The target is protein GrpE from Ligilactobacillus equi.

Target sequence: MTDKYYRAEAEMANMTKRMKKEQEQILKYQGQDLIKEILPSLDNLNRALEIEVDDEASVQLKKGVEMVASGVENALKNHHVEKIASLGEKFDPTKHQAVQSVPVEDGQEADTIVQVFQDGYMLKDRVLRPAMVVVAQ

Starting nanobody, numbered sequentially: QVQLAETGGGLVQPGGARTLSCAASESILIMISLGWYRQAPGKPRELVAEIVGDGFTRYGDSLKGRFTISRDNAANTVNLQMNNLAPEDTALYYCNAKRRIRDRSYSYWGQGTQVTVSS

Structure prediction before any mutation:
């Protein structure tokens, strides 16, 4: 066996390890573009749930929409997509985007989130979309 | 305190069109919903149109697709386009905005603008 043969074997082994690591990174965040495209539809479901209704048919339809929205969020959670904790939390500029501030009330800490008008989401350790919030200052 | 100011009311001929506008003293981007309601003399106030967040809309049952609500984020207004107006559309039209802060819900109302459709 020549030295060229053993060196070629080692180079192939190193290439295989590098390709395996690259594949692992691709798989780690696989589907993020699809998830980003689904989020606006999930926002619309949640907005529909904020409508006040008083007739029996509309109340039953709203319950059905609530089940669909919960099912989508559970499916996202099963694939490591989680809602960013926001309401009542301390503002974190890596996860939240402040679009307005309001005065701090008695007993409340500054930089606390007091309103969430669009949820943020993470895929594992990556922020897909920040939460859009109002902070107390 | 959010202040709302309606404009665009007045006298309209049957079959006519009119756009109502509501200017808000705070950003409309942070409101849960923005809406138009109306009240004719001797009748209860009724929903005309509501927009939730920046996309979902609903309308009162009796409007038959003649009215369209929209928001103008640059102008900070919510608008109501009314087409094919009839005498039964005569009413005082109110702008409404709803907001939630710290789990408390707030509802704000304008003074109203009168739309009168002559018979």
């Amino acid at each position: 066996m020549t030295d060229k043969y053993y060196r070629a074997e080692a180079e192939m082994a190193n290439m295989t390890k590098r390709m395996k690591k690259e594949q692992e990174q691709i798989l780690k965040y696989q589907g993020q573009d699809l998830i980003k495209e689904i989020l606006p539809s999930l926002d619309n479901l949640n907005r529909a749930l904020e409508i006040e209704v008083d007739d029996e048919a509309s109340v039953q339809l709203k319950k059905g929409v609530e089940m669909v929205a919960s099912g989508v969020e559970n499916a996202l959670k099963n694939h490591h997509v989680e809602k960013i904790a926001s309401l009542g939390e301390k503002f974190d500029p890596t996860k939240h985007q402040a679009v307005q501030s309001v005065p701090v009330e008695d007993g409340q800490e500054a930089d606390t989130i007091v309103q969430v008008f669009q949820d943020g989401y993470m895929l594992k350790d990556r922020v897909l979309r920040p939460a859009m919030v109002v902070v107390a200052q | 305190q959010v202040q709302l100011a309606e404009t665009g009311g007045g006298l309209v001929q049957p079959g006519g069109a009119r756009t109502l506008s509501c200017a808000a003293s705070e950003s409309i981007l942070i409101m849960i919903s923005l809406g138009w309601y109306r009240q004719a003399p001797g009748k209860p106030r009724e929903l005309v149109a509501e927009i939730v967040g920046d996309g979902f809309t609903r309308y009162g049952d009796s409007l038959k697709g003649r009215f369209t609500i929209s928001r103008d984020n640059a102008a900070n207004t919510v608008n109501l386009q009314m087409n094919n107006l009839a005498p039964e559309d005569t009413a005082l039209y109110y702008c409404n905005a709803k907001r939630r802060i710290r789990d408390r819900s707030y509802s704000y109302w304008g003074q109203g603008t009168q739309v009168t459709v002559s018979s």

Every structure and effect here comes from comparing computer predictions of the interface, not from measurements.

## Gly53Pro + Arg102Met

Gly53Pro + Arg102Met is predicted to bind far more loosely than the starting design, our current lead. Binder Arg102 forms a salt bridge with target Glu105 and hydrogen bonds to Gln108 and the Pro103 backbone, chemistry methionine cannot reproduce. Proline may also strain the binder's CDR2 loop, so either change could be responsible.

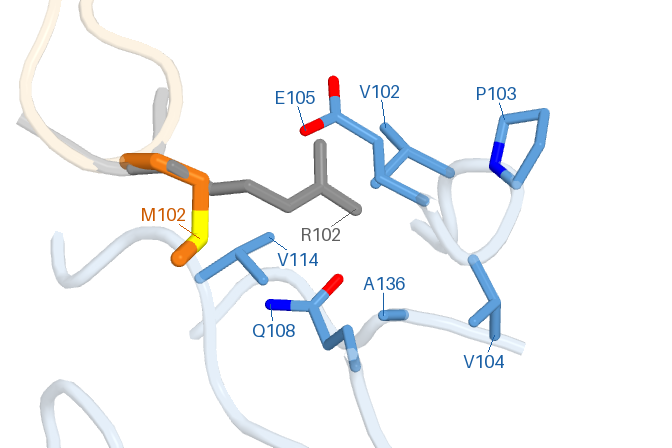
Arg102Met overlaid on the earlier pose, old side chain gray and new orange, with target residues including Pro103, Glu105 and Gln108 in blue. These views use one predicted model apiece and draw its polar contacts as dashes; the text goes by what most predictions agree on, which may be fewer bonds.

## Glu50Tyr + Arg100Thr

As for Glu50Tyr + Arg100Thr, modelled binding is much weaker. Binder Glu50 and Arg100 only graze target Ile51 and Gln115, respectively, and such light contacts do not explain the drop.

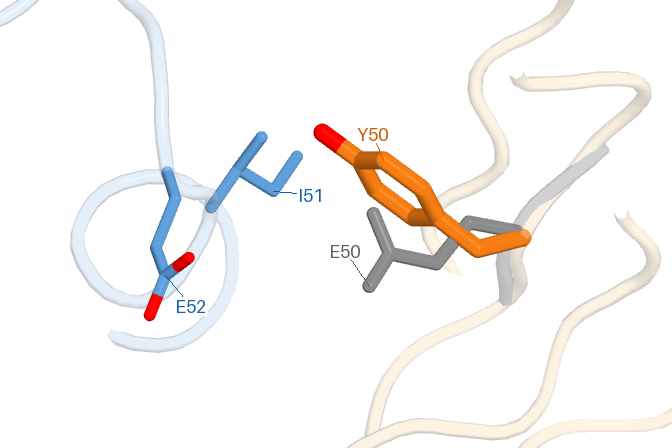
Glu50Tyr on the earlier pose, beside target Ile51 and Glu52.

## Gly53Glu + Asp103Glu

Once Gly53Glu + Asp103Glu is in place, expected binding falls sharply. Binder Gly53 merely brushes target Arg47, as binder Asp103 does target Leu87. Position 53 may need glycine's small size or flexibility, though that change is not tested alone.

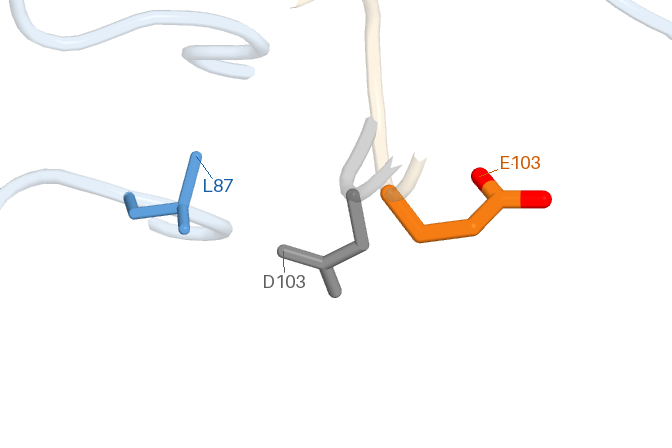
Asp103Glu on the earlier pose, near target Leu87.

## Phe56Ile + Arg58Lys + Arg100Asn

For Phe56Ile + Arg58Lys + Arg100Asn, the prediction is worse. Binder Phe56 rests against target Ala48 and Ile51, while binder Arg58 touches Ile51 and hydrogen-bonds to the Glu52 backbone. The shorter lysine might miss that bond, but the variant cannot be placed reliably enough to tell.

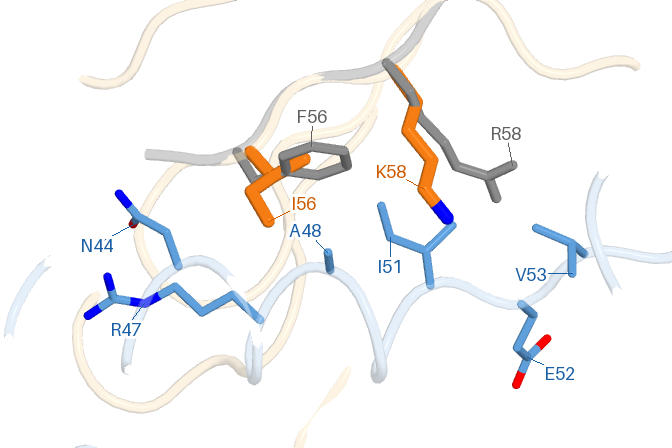
Phe56Ile + Arg58Lys on the earlier pose, with target Ala48, Ile51 and Glu52.

## Arg99Tyr + Arg102Gly

Arg99Tyr + Arg102Gly is computed to be a far looser binder than the current lead. Binder Arg99 hydrogen-bonds to target Gln100 and Gln115, a geometry that rigid tyrosine may not match. Glycine also removes the binder's Arg102 side chain, the partner of target Glu105.

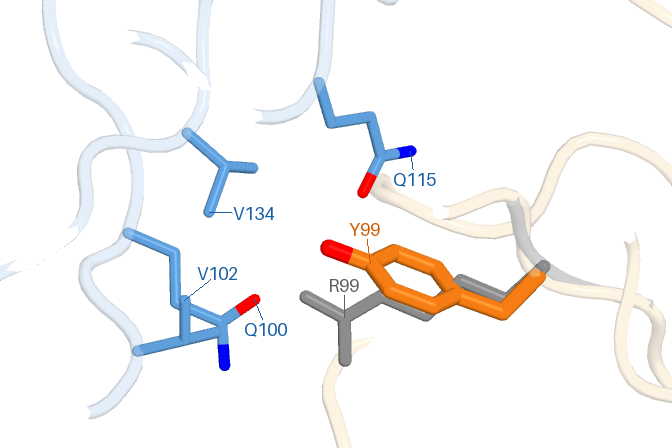
Arg99Tyr on the earlier pose, near target Gln100 and Gln115.

## Ile30Phe + Arg100Ser

With Ile30Phe + Arg100Ser, predicted binding is much weaker. Binder Ile30 hydrogen-bonds to target Gln115 through its backbone, and binder Arg100 skims the same residue. Phenylalanine retains those backbone atoms, so any harm it does may come from shifting the CDR1 loop.

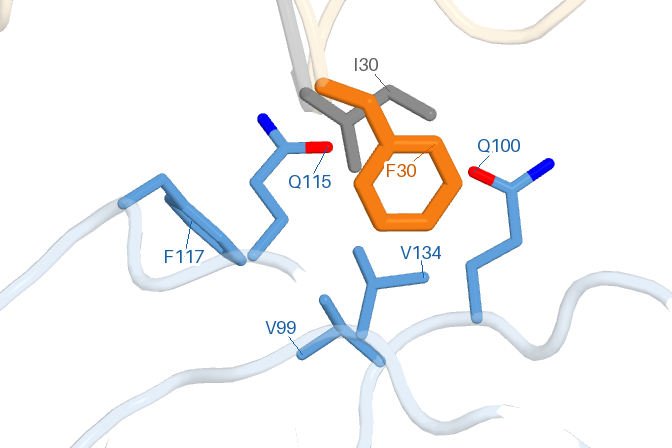
Ile30Phe on the earlier pose, by target Gln115 and Phe117.

## Ile30Gln + Arg58His

Once the binder carries Ile30Gln + Arg58His, its modelled grip loosens greatly. Glutamine makes binder position 30 polar, and histidine may be too short to reach the target's Glu52 backbone as arginine does. The two effects cannot be separated.

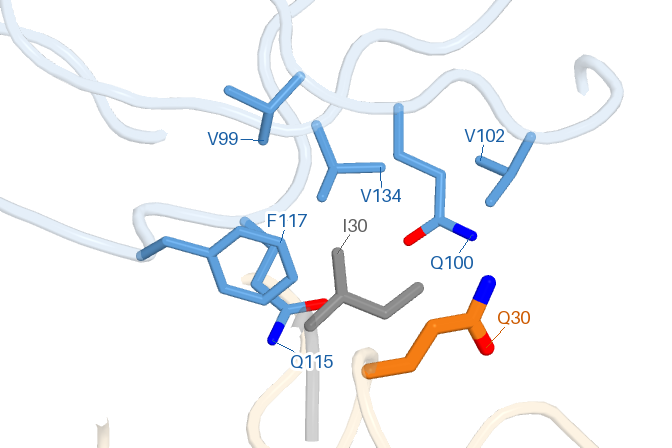
Ile30Gln with target Gln100, Gln115 and Phe117.

## Ile30Ser + Val52Pro + Arg58Leu

The computed verdict on Ile30Ser + Val52Pro + Arg58Leu is worse. Binder Val52 nestles against target Arg47 and Ile51, where proline could distort the binder's backbone. Leucine cannot supply arginine's hydrogen bond to target Glu52, and serine strips hydrophobic bulk from CDR1.

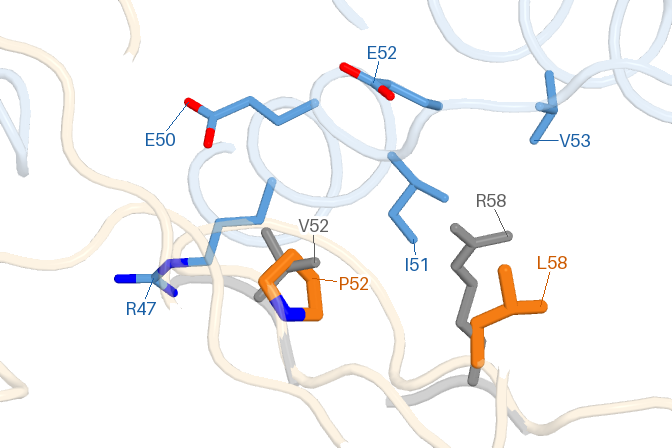
Val52Pro + Arg58Leu on the earlier pose, with target Arg47, Ile51 and Glu52.

## Gly53Val + Arg58Tyr + Arg99Phe

Gly53Val + Arg58Tyr + Arg99Phe is expected to bind far more loosely than the current lead. Aromatic rings replace the arginines that hydrogen-bond to target Glu52, Gln100 and Gln115. Losing those bonds is a plausible cause, as is crowding at binder position 53.

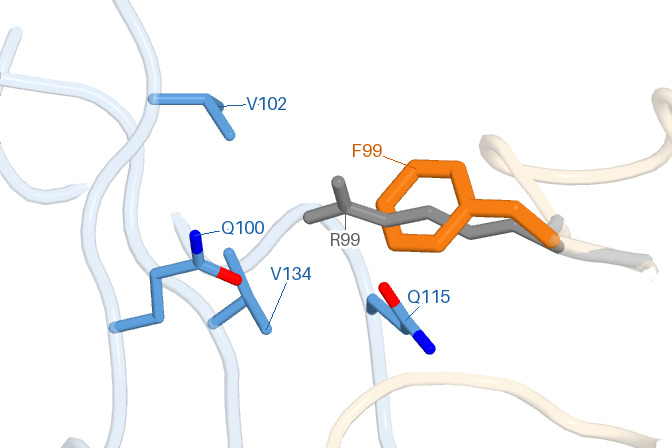
Arg99Phe on the earlier pose, facing target Gln100 and Gln115.

## Glu50Arg + Arg58Ser + Ile101Phe

As for Glu50Arg + Arg58Ser + Ile101Phe, predicted binding weakens. Binder Ile101 leans on target Val114, where a ring may fit less well. The charge reversal at binder position 50, or serine's short reach toward target Ile51 and Glu52, could matter just as much.

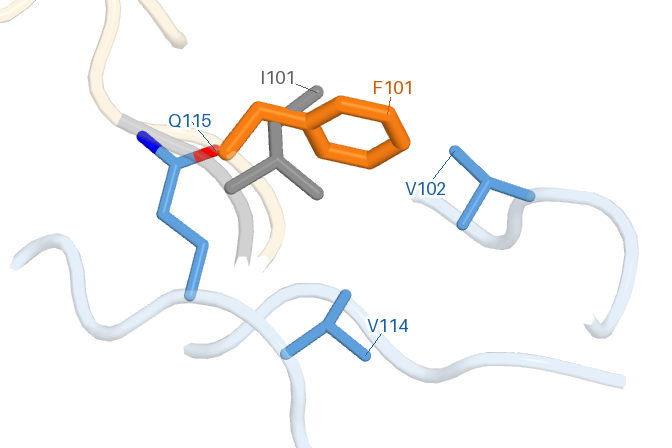
Ile101Phe beside target Val102, Val114 and Gln115.

## Ile32Pro + Asp54Ser + Arg102Lys

Once Ile32Pro + Asp54Ser + Arg102Lys goes in, computed binding drops steeply, and the starting design remains the current lead. Binder Ile32 lies against target Glu50, and binder Asp54 pairs with target Arg47. Proline may disturb the first contact, serine lacks the charge for the second, and lysine offers fewer hydrogen bonds than arginine.

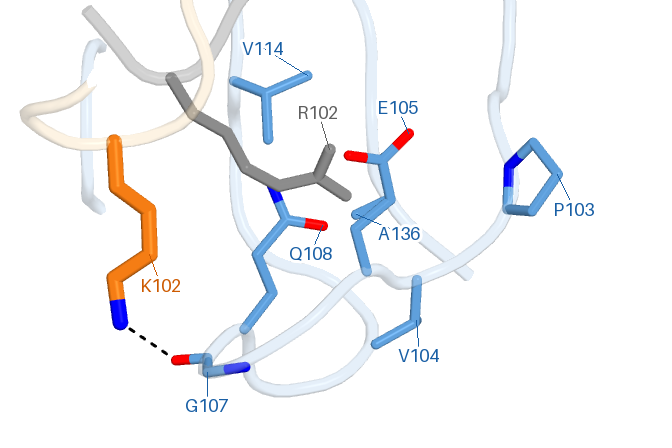
Arg102Lys among target Pro103, Glu105, Gln108 and Val114.

## Glu50Val + Ile101Leu

For Glu50Val + Ile101Leu, the prediction is better, making this the current lead. Binder Leu101 keeps isoleucine's hydrophobic contact with target Val114. Binder Val50 has no consistent partner, whereas the glutamate grazed target Ile51, and binder Arg58 gains a salt bridge to target Asp54. Removing a negative charge near this acidic stretch of the target may help, though neither change is isolated.

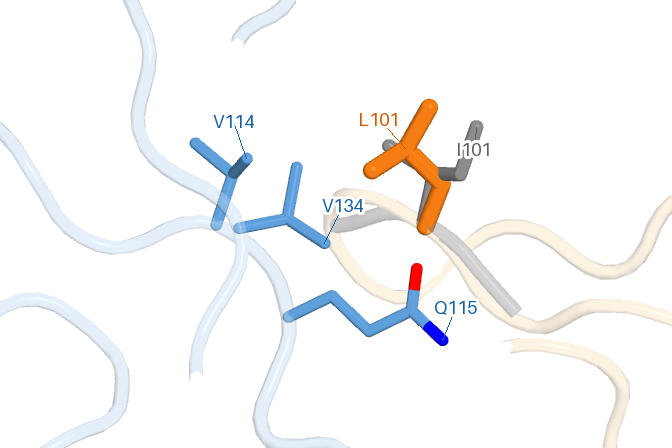
Ile101Leu with target Val114, Gln115 and Val134.

## Leu29Ile + Gly55Ile + Ser105Arg

Leu29Ile + Gly55Ile + Ser105Arg is predicted to bind more tightly than the current lead, and all three changes carry forward. Binder Ile29 meets target Phe117, as leucine did. The other positions previously had no stable partner: now binder Ile55 rests on target Asn44, and binder Arg105 forms salt bridges with target Glu50 and Glu52. The added packing and charge pairing plausibly outweigh the loss of binder Arg58's bridge to target Asp54.

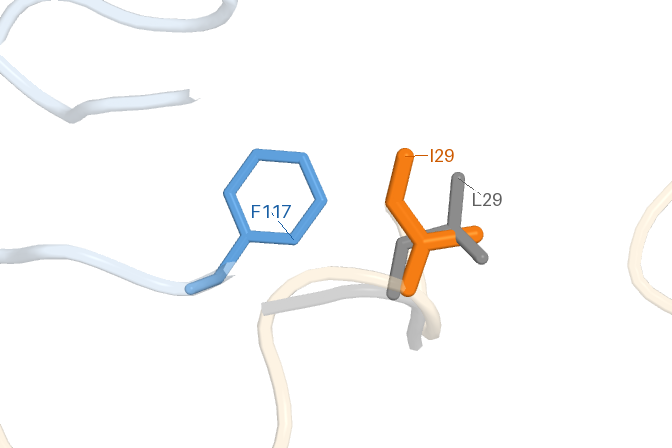
Leu29Ile next to target Phe117.

## Val52Ala + Phe56Val

With Val52Ala + Phe56Val, modelled binding tightens, and this variant becomes the current lead. Binder Ala52 still contacts target Arg47 and Ile51, while binder Val56 keeps target Asn44, Arg47 and Ala48 but gives up Ile51.

Binder Val50 and Arg58 gain contact with Ile51, and Arg58 also reaches target Val53, although binder Lys98 loses a salt bridge to target Glu52. Smaller side chains may let their neighbors settle closer to the end of the target helix.

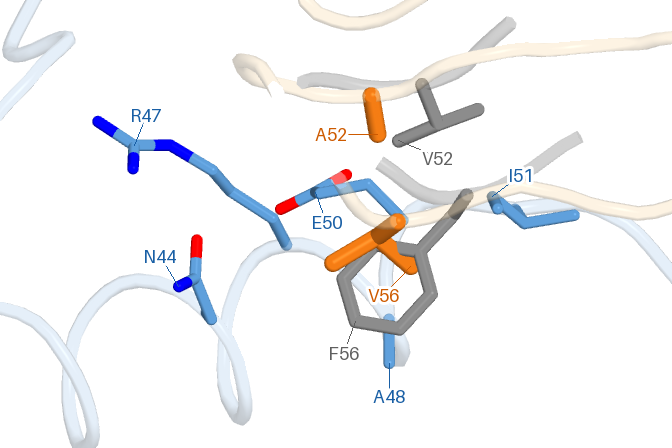
Val52Ala + Phe56Val with target Asn44, Arg47, Ala48 and Ile51.

## Ile55Tyr + Lys98Leu + Arg105Pro

Once Ile55Tyr + Lys98Leu + Arg105Pro is introduced, expected binding is far weaker, so the current lead stands. Binder Lys98 touches target Glu52, and binder Arg105 pairs with target Glu50 and Glu52. Removing both positive charges probably suits this acidic patch poorly, though proline could also bend CDR3 and tyrosine could crowd target Asn44.

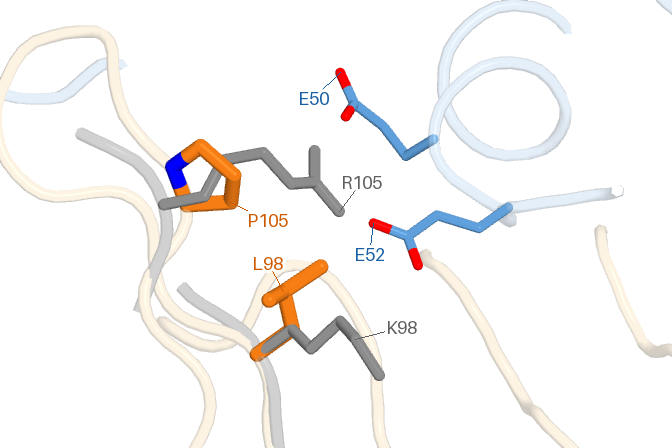
Lys98Leu + Arg105Pro on the earlier pose, near target Glu50 and Glu52.

## What GrpE wants from a binder

The best design overall carries Leu29Ile + Glu50Val + Val52Ala + Gly55Ile + Phe56Val + Ile101Leu + Ser105Arg. It is predicted to be far better than the start, with a confidently modelled interface.

Final sequence: QVQLAETGGGLVQPGGARTLSCAASESIIIMISLGWYRQAPGKPRELVAVIAGDIVTRYGDSLKGRFTISRDNAANTVNLQMNNLAPEDTALYYCNAKRRLRDRRYSYWGQGTQVTVSS

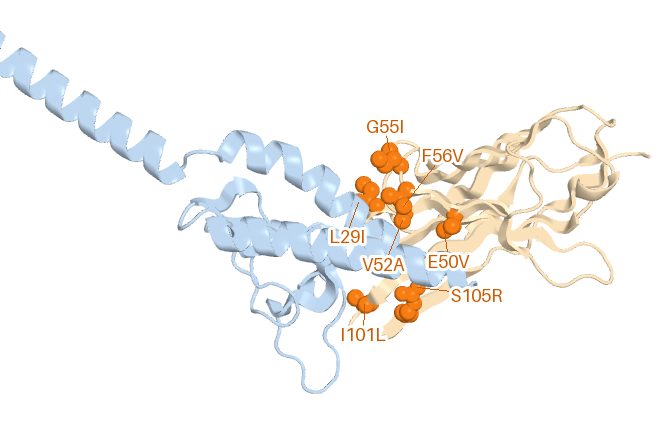
The final complex, target pale blue and binder pale orange, with side chains that differ from the start as orange spheres.

The predictions favor an arginine-rich CDR3. Binder Arg102 and Arg104 pair with target Glu105, binder Arg100 and Arg105 serve the target's Glu50 and Glu52 patch, and binder Arg99 hydrogen-bonds to target Gln100 and Gln115.

Elsewhere, they favor aliphatic side chains: compact ones at binder positions 50, 52 and 56 along target Asn44 to Ile51, with binder Ile55, Ile29 and Leu101 against target Asn44, Phe117 and Val114, respectively.

They argue against removing those positive charges, adding loop prolines or interface aromatics, and replacing binder Ile30, Gly53 or Arg58. Every variant that does so fares worse, but each combines several changes, so these cautions remain inferences.